# Nanobody substitutions against a DUF3990 protein

The target is a DUF3990 domain-containing protein from the Terrabacteria group. Its site combines helices, strands and loops, with aromatic side chains among charged and polar ones.

Target sequence: MSDVPTSELVTLYHGTSVDSALDILNNGLNIDKLTALQSGGAEQLGTGWYAAFDPEVAWFFASLAPGAQQGYTVVEARVPQAELHDMEANGLVVRSRIAGVPFDAGQYRFVPSAFEQLNRIVEFRPYRESSQ

Starting nanobody: EVQLVESGGGVVQPGGSLRLSCAASGFIESILEMYWYRQAAGIERELIASIFRYGRIFYVDSVKGRFTISRDNSENTMYLQMNSLRAEDTGLYYCAASVLYRLTVVEFAWRYWGQGTLVTVSS

Backbone model:
């Protein structure tokens, strides 16, 4: 995370089924749909909404999500860096890792009480391959 | 419709080598990731190696140093070079691919599977 100003956006990636992704893009995060929001695969580390720093990690977990047999995708969550820092300091998001998968990559877990704030501050977008 | 066809399986002595191929054909916009799975008798199918579109590679510990995955993007073909084969490598080897499509503004993927190719390691 080099040279990111305090007001700059951080992009996180959430992999899930197409149906769940469209629901998030249209309606935001909904606590009543936590099962559909969670990534598949590894043992759950806690209740919440998981997002990875690396889109390849998100694509892998999308393939394991409930409903992925009917298509899967990645949602981008663009979060102001200062807000993300404040949420972490207040326990609304925690870093986590999932064992037993091909990646050893960190993720954020947003607790359900963070969903209302996330819906106000996050721009959810369809995944776009970066033209780096 | 996407089809995956494996080839290269066969019978080999312990310590021997085989090279598996997986050719993808059909309506393919982009292949995000390709996988090799192995299924021994009485065991669930296990992921053993994968290769991502931009070259990231994964191996399970039991095959590291012995197996090499590679991909020829110009022909949508993936390979698995298997060296120093052991009896426990015996099984059906399946390839799989996650194929990425763009529908309007949303990119999505489906996973497709091959039929498998049998590898038998015996003296």
């Amino acid at each position: 995370m080099s040279d990111v100003p305090t007001s700059e956006l951080v992009t996180l990636y959430h992999g899930t089924s197409v149906d769940s992704a469209l629901d998030i893009l249209n309606n935001g995060l909904n606590i009543d749909k936590l099962t559909a929001l969670q990534s598949g695969g590894a043992e759950q580390l806690g209740t919440g909404w998981y997002a990875a720093f690396d889109p390849e990690v998100a694509w892998f977990f999308a393939s394991l999500a409930p409903g992925a047999q009917q298509g899967y995708t990645v949602v981008e969550a663009r979060v102001p860096q200062a807000e993300l820092h404040d949420m972490e300091a207040n326990g609304l998001v925690v870093r986590s890792r999932i064992a037993g998968v091909p990646f050893d990559a960190g993720q954020y877990r947003f607790v359900p009480s963070a969903f209302e704030q996330l819906n106000r501050i996050v721009e959810f977008r369809p995944y776009r391959e970066s033209s780096q | 419709e996407v089809q995956l066809v494996e080839s290269g399986g066969g019978v080999v002595q312990p310590g021997g080598s085989l090279r598996l191929s997986c050719a993808a054909s059909g309506f393919i916009e982009s292949i995000l990731e390709m996988y090799w799975y192995r299924q021994a008798a009485g065991i669930e199918r296990e992921l053993i190696a994968s290769i991502f579109r931009y070259g990231r590679i994964f191996y399970v510990d039991s095959v590291k140093g012995r197996f090499t995955i590679s991909r020829d993007n110009s022909e949508n073909t993936m390979y698995l070079q298997m060296n120093s084969l052991r009896a426990e490598d015996t099984g059906l080897y399946y390839c799989a691919a996650s194929v990425l499509y763009r529908l309007t503004v949303v990119e999505f993927a489906w996973r497709y599977w091959g039929q498998g190719t049998l590898v038998t390691v015996s003296s």

All structures and outcomes here are computed predictions, with no experiment behind them. Numbering is sequential along each chain. Each trial modifies the template, the best design so far, and is compared with it.

## Trial 1: S98→I

S98 in the binder's CDR3 hydrogen-bonds to target Y72. Isoleucine is strongly disfavored by the calculation. The variant has no reliable pose, possibly because a branched hydrocarbon cannot supply that bond.

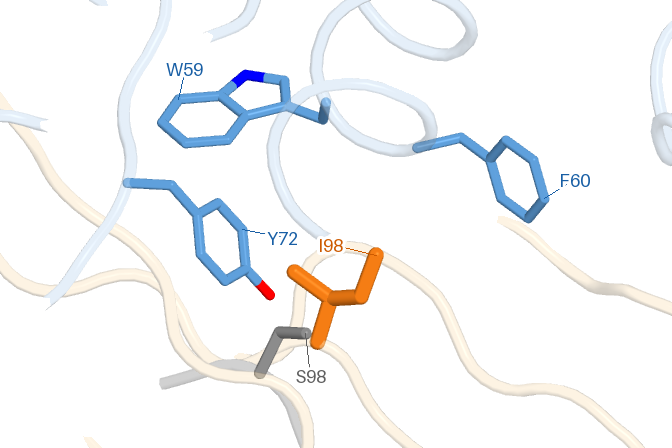
S98→I near target W59, F60 and Y72, with the old side chain gray, the new one orange and target residues blue. Throughout, dashed lines are the polar contacts of just the one model drawn; the text follows the consensus of the predictions, so the two can differ.

## Trial 2: L32→K

L32 in CDR1 rests against target W59. Lysine is predicted to be harmful, and the binder's placement becomes uncertain. A charged tip is probably a poor replacement for leucine against the indole ring.

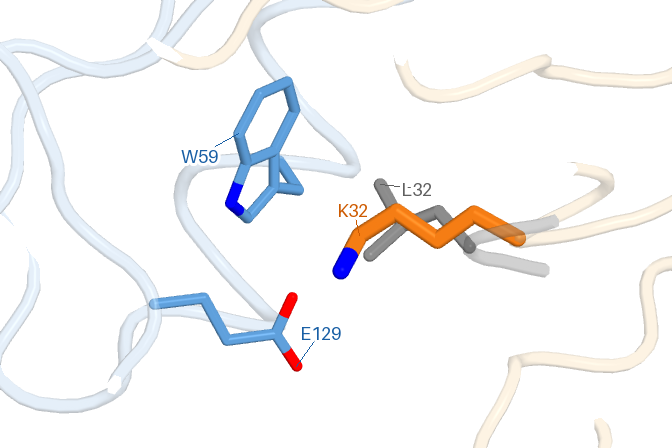
L32→K beside target W59 and E129.

## Trial 3: F58→Y

F58 in CDR2 lies against target P102. Tyrosine is predicted to be harmless but no better, so F58 stays. The ring still meets P102, suggesting room for the hydroxyl. Elsewhere, binder Y35 reaches target F60 and binder E107 reaches target W59.

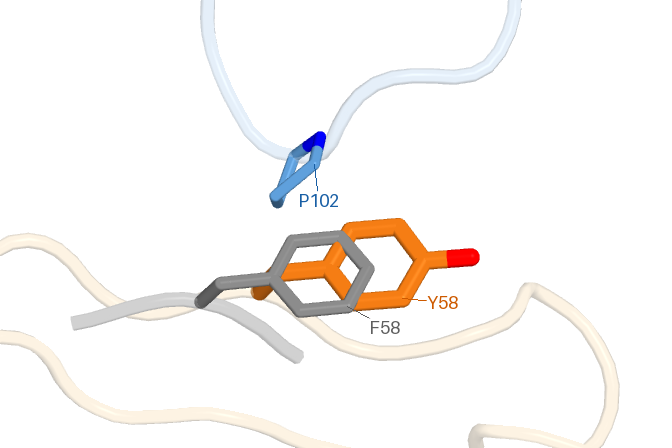
F58→Y beside target P102.

## Trial 4: L32→V

Valine shortens the binder side chain that meets target W59. The calculation disfavors it and gives no dependable pose. Hydrophobicity alone seems insufficient here, and leucine's reach may matter too.

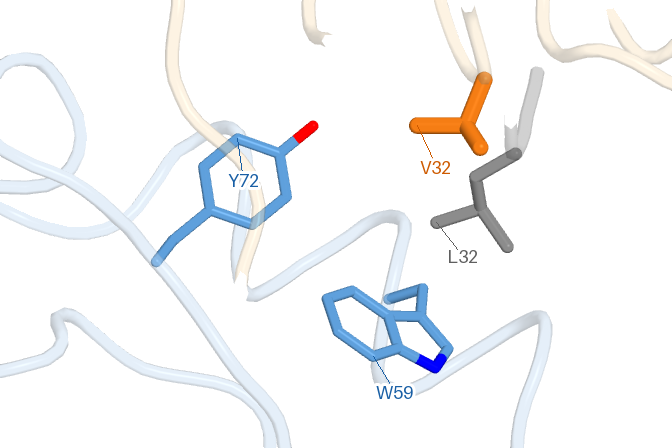
L32→V near target W59 and Y72.

## Trial 5: S98→D

Aspartate replaces the binder serine that hydrogen-bonds to target Y72. It is predicted to be helpful and enters the template.

D98 keeps the bond and also presses against Y72, so a somewhat larger hydrogen-bond acceptor may fit better. Binder Y54 now touches target E56, binder E107 touches target W59, and the backbone of binder T104 bonds to target R128. Binder R53 and Y54 both lose contact with target E129.

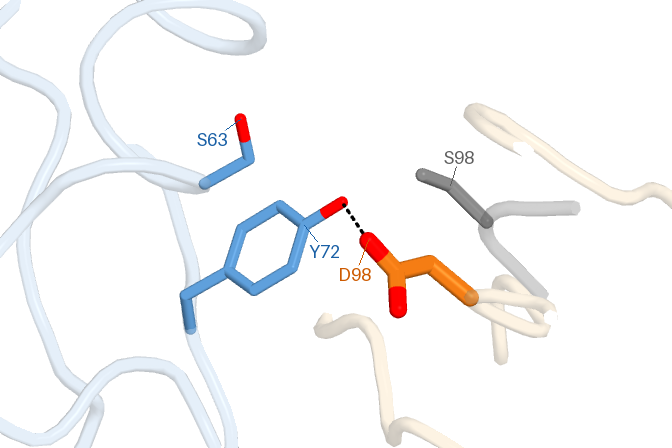
S98→D beside target S63 and Y72.

## Trial 6: F108→Y and R111→E

In CDR3, F108 grazes target V18, W59, Y72 and T73, while R111 hydrogen-bonds to the backbone of target S63. The pair is strongly disfavored, with no trustworthy pose. The hydroxyl may be awkward in a largely nonpolar spot, or glutamate may fail to replace arginine as a hydrogen-bond donor. These effects cannot be separated.

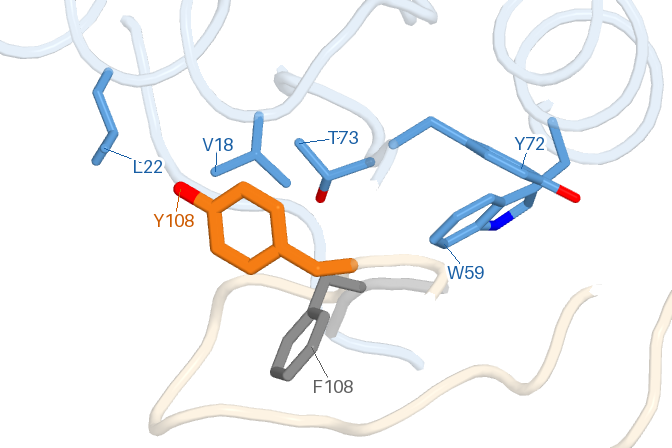
F108→Y, with the variant laid onto the template's pose, near target V18, L22, W59, Y72 and T73.

## Trial 7: F108→W

Tryptophan enlarges the binder ring that brushes target V18, W59, Y72 and T73. The predicted harm is large, and no convincing complex emerges. Light contact need not mean spare room, and the indole may be too bulky.

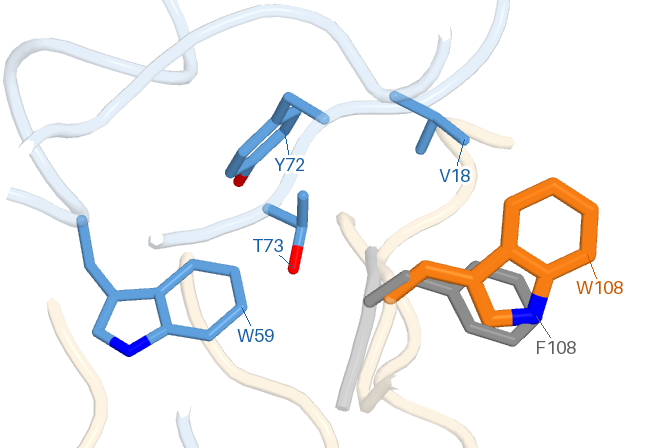
F108→W among target V18, W59, Y72 and T73.

## Trial 8: R102→S

R102 in CDR3 forms a salt bridge with target E129. The calculation strongly disfavors serine and cannot place the binder reliably. This particular template may depend on that charge pair, since binder R53 no longer engages E129.

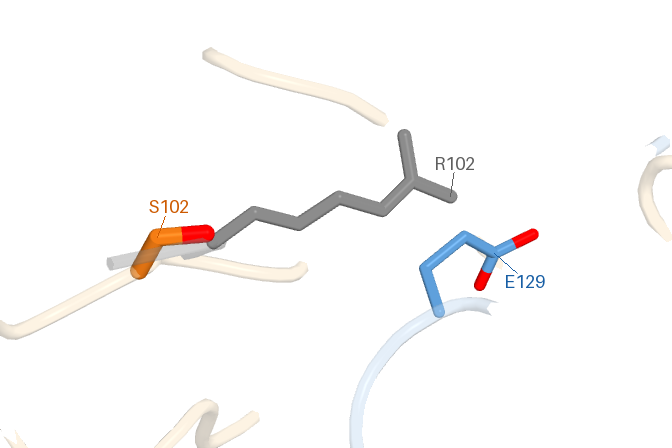
R102→S beside target E129.

## Trial 9: L100→Y and E107→Y

Binder L100 touches target W59. Binder E107 lies against target W59, Y127, R128 and E129, forming a salt bridge with R128 and bonding to the E129 backbone despite their like charges. Its own backbone bonds to target T73. Together the substitutions are predicted to be neutral, and the template stands.

Both tyrosines contact W59 and E129, Y100 hydrogen-bonds to E129, and Y107 retains the Y127 and T73 contacts. The salt bridges from binder positions 102 and 107 disappear, as do the links from binder T104 to target R128 and from binder V106 to target P126. Binder E29 also nears the like-charged E129. Gains and losses may roughly cancel.

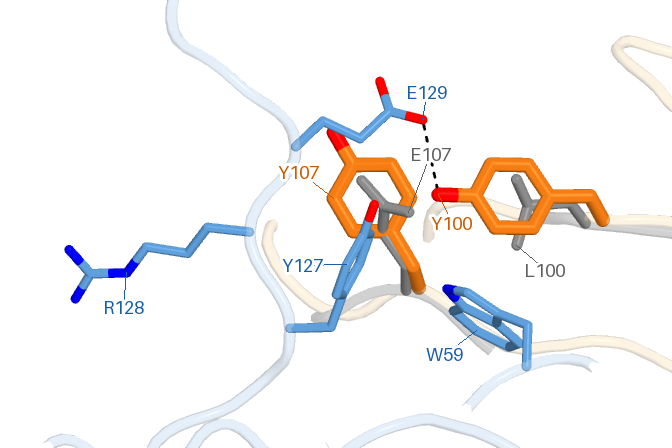
L100→Y and E107→Y near target W59, Y127, R128 and E129.

## Trial 10: Y35→N and L100→N

Binder Y35 skims target S63 and Y72, and binder L100 sits against target W59. This pair is disfavored by the calculation and set aside.

N35 has no persistent target contact, and N100 only grazes W59. Binder Y54 and R102 lose target E56 and E129, respectively, although binder F58 gains contact with target P102. Small polar amides probably cover this aromatic surface poorly, but neither substitution is isolated.

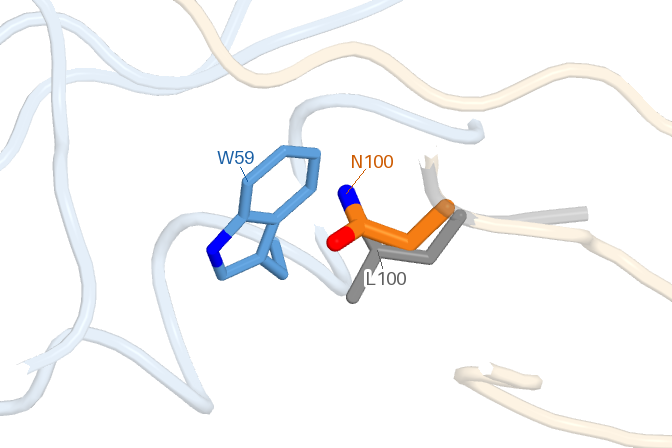
L100→N beside target W59.

## Trial 11: D98→V

Binder D98 both touches and hydrogen-bonds to target Y72. Valine is predicted to be very harmful, leaving the pose unresolved. As with isoleucine, the likely problem is the loss of a polar partner for Y72.

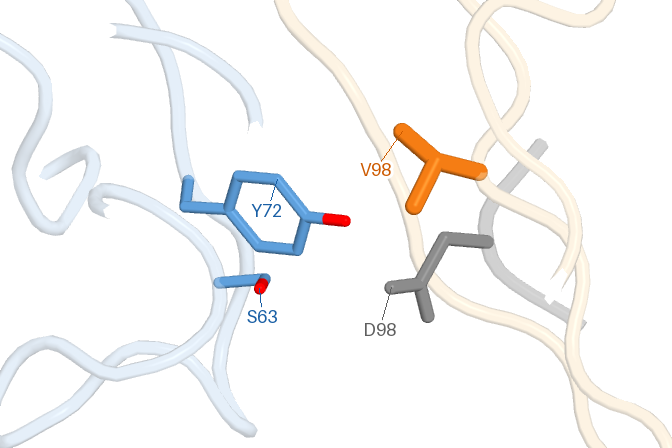
D98→V beside target S63 and Y72.

## Trial 12: Y54→S and R102→S

Y54 in CDR2 leans on target E56, and binder R102 pairs with target E129. The calculation favors the combination, and both serines join the template.

S54 hydrogen-bonds to E56, and the S102 backbone bonds to target R128. Binder R53 regains its salt bridge with E129, which binder L32 now also touches. Binder Y35 meets target F60, while binder E107 leaves target W59, Y127 and the like charge of E129.

This variant differs from that of trial 8 only at position 54, so Y54→S accounts for the reversal when S102 is present. The smaller residue may let R53 take over the pairing with E129.

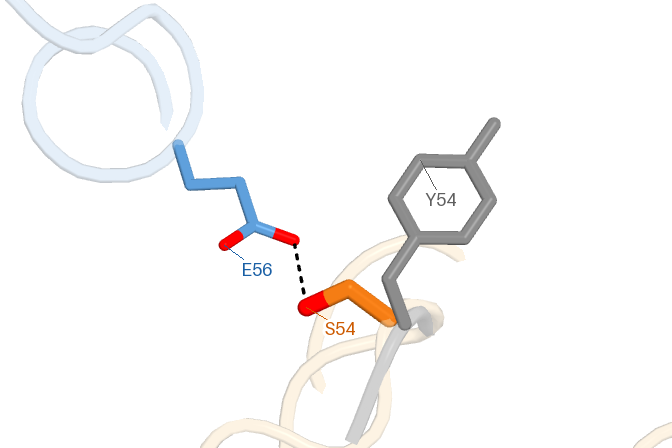
Y54→S beside target E56, with the old binder laid onto the new pose.

## Trial 13: D98→F and S102→W

Binder D98 bonds to target Y72, and the backbone of binder S102 bonds to target R128. The two aromatics are heavily disfavored and yield no credible pose. Losing polarity at 98 fits the earlier results, though bulk at 102 could also contribute.

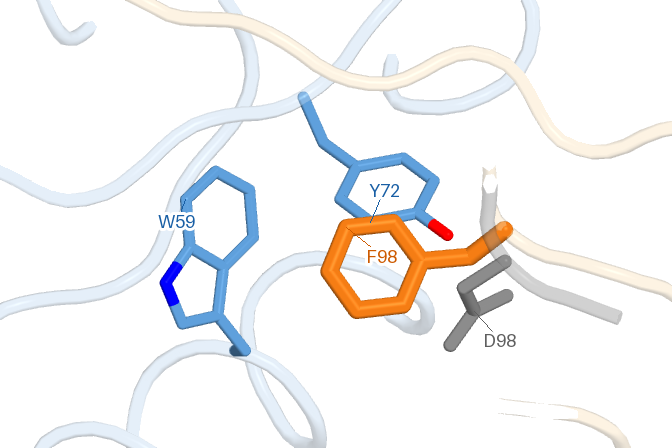
D98→F near target W59 and Y72.

## Trial 14: Y35→M and R111→E

Binder Y35 rests on target F60, and binder R111 hydrogen-bonds to target S63. Changing both is predicted to be very harmful, with the binder's position left uncertain. R111→E is shared with trial 6, which casts suspicion on the charge reversal without isolating it.

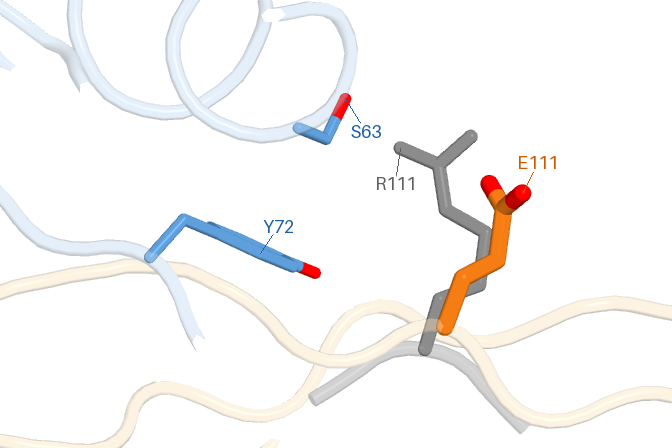
R111→E, with the variant laid onto the template's pose, near target S63 and Y72.

## Trial 15: E33→I

E33 in CDR1 makes only glancing contact with target F60. Isoleucine is favored by the calculation and carried forward.

I33 itself only brushes target W59, S63 and Y72. Binder F52 and F58 now meet F60, while binder Y35 trades F60 for a hydrogen bond to S63. Binder A109 leaves W59, and binder R111 bonds to the S63 backbone instead of its side chain. Removing a charge beside the aromatic patch may help the neighbors settle.

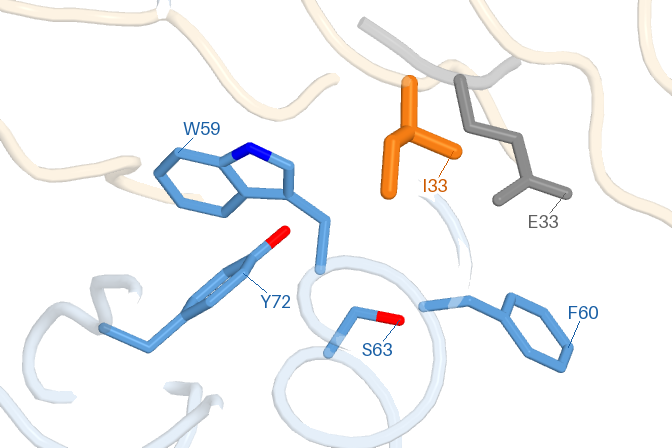
E33→I among target W59, F60, S63 and Y72.

## Trial 16: F58→W

Binder F58 now spans target F60 and P102. Tryptophan is strongly disfavored, so the template is unchanged.

W58 keeps P102, touches target V101 and bonds to its backbone, but leaves F60. Binder F52 also loses F60, which binder I33 and Y35 contact instead. The bonds from Y35 to target S63 and from binder T104 to target R128 vanish. The larger ring may shift the interface at a cost its new contacts cannot repay.

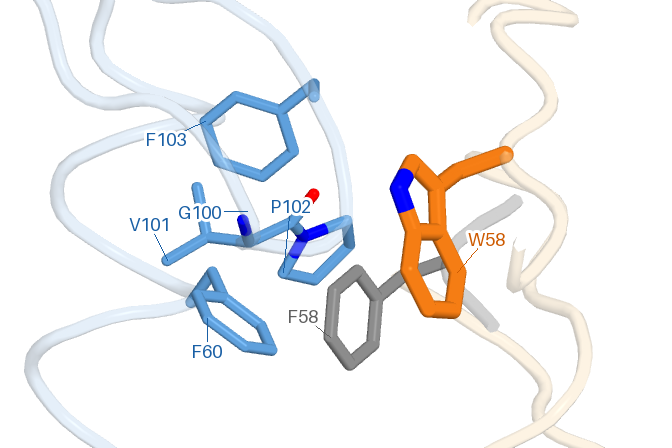
F58→W near target F60, G100, V101, P102 and F103.

## The resulting design

The best design comes from trial 15 and carries E33→I, Y54→S, S98→D and R102→S. The calculation strongly favors it over the start, and its interface is predicted with confidence.

Final nanobody: EVQLVESGGGVVQPGGSLRLSCAASGFIESILIMYWYRQAAGIERELIASIFRSGRIFYVDSVKGRFTISRDNSENTMYLQMNSLRAEDTGLYYCAADVLYSLTVVEFAWRYWGQGTLVTVSS

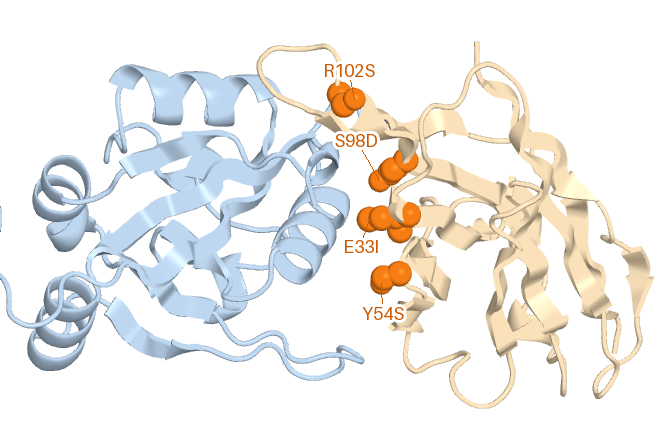
The final complex, with the target pale blue, the binder pale orange and side chains that differ from the start as orange spheres.

## What this target wants from a binder

Around target W59, F60, P102 and F103, the predictions favor well-fitted hydrophobic side chains: binder L32, F52, F58 and L100, with isoleucine preferred to glutamate at 33. Target Y72 is best served by a small polar partner at binder 98, especially aspartate. Binder Y35 and R111 supply hydrogen bonds to target S63.

At the acidic residues, the favored design pairs binder R56 with target D54 and E56, and binder R53 with target E129. Serine at binder 54 bonds to E56 and makes serine at 102 acceptable. The CDR3 backbone bonds to target Y72, T73 and R128, while binder E107 forms a salt bridge with R128. Binder F108 meets target V18, and binder W110 covers target Q70 and G71.

In the binder, the predictions argue against hydrophobic residues at 98, lysine or valine at 32, tryptophan at 58 or 108, and serine at 102 while Y54 remains. Glutamate at 111 and asparagine at 35 or 100 are also suspect, though only on the evidence of paired substitutions.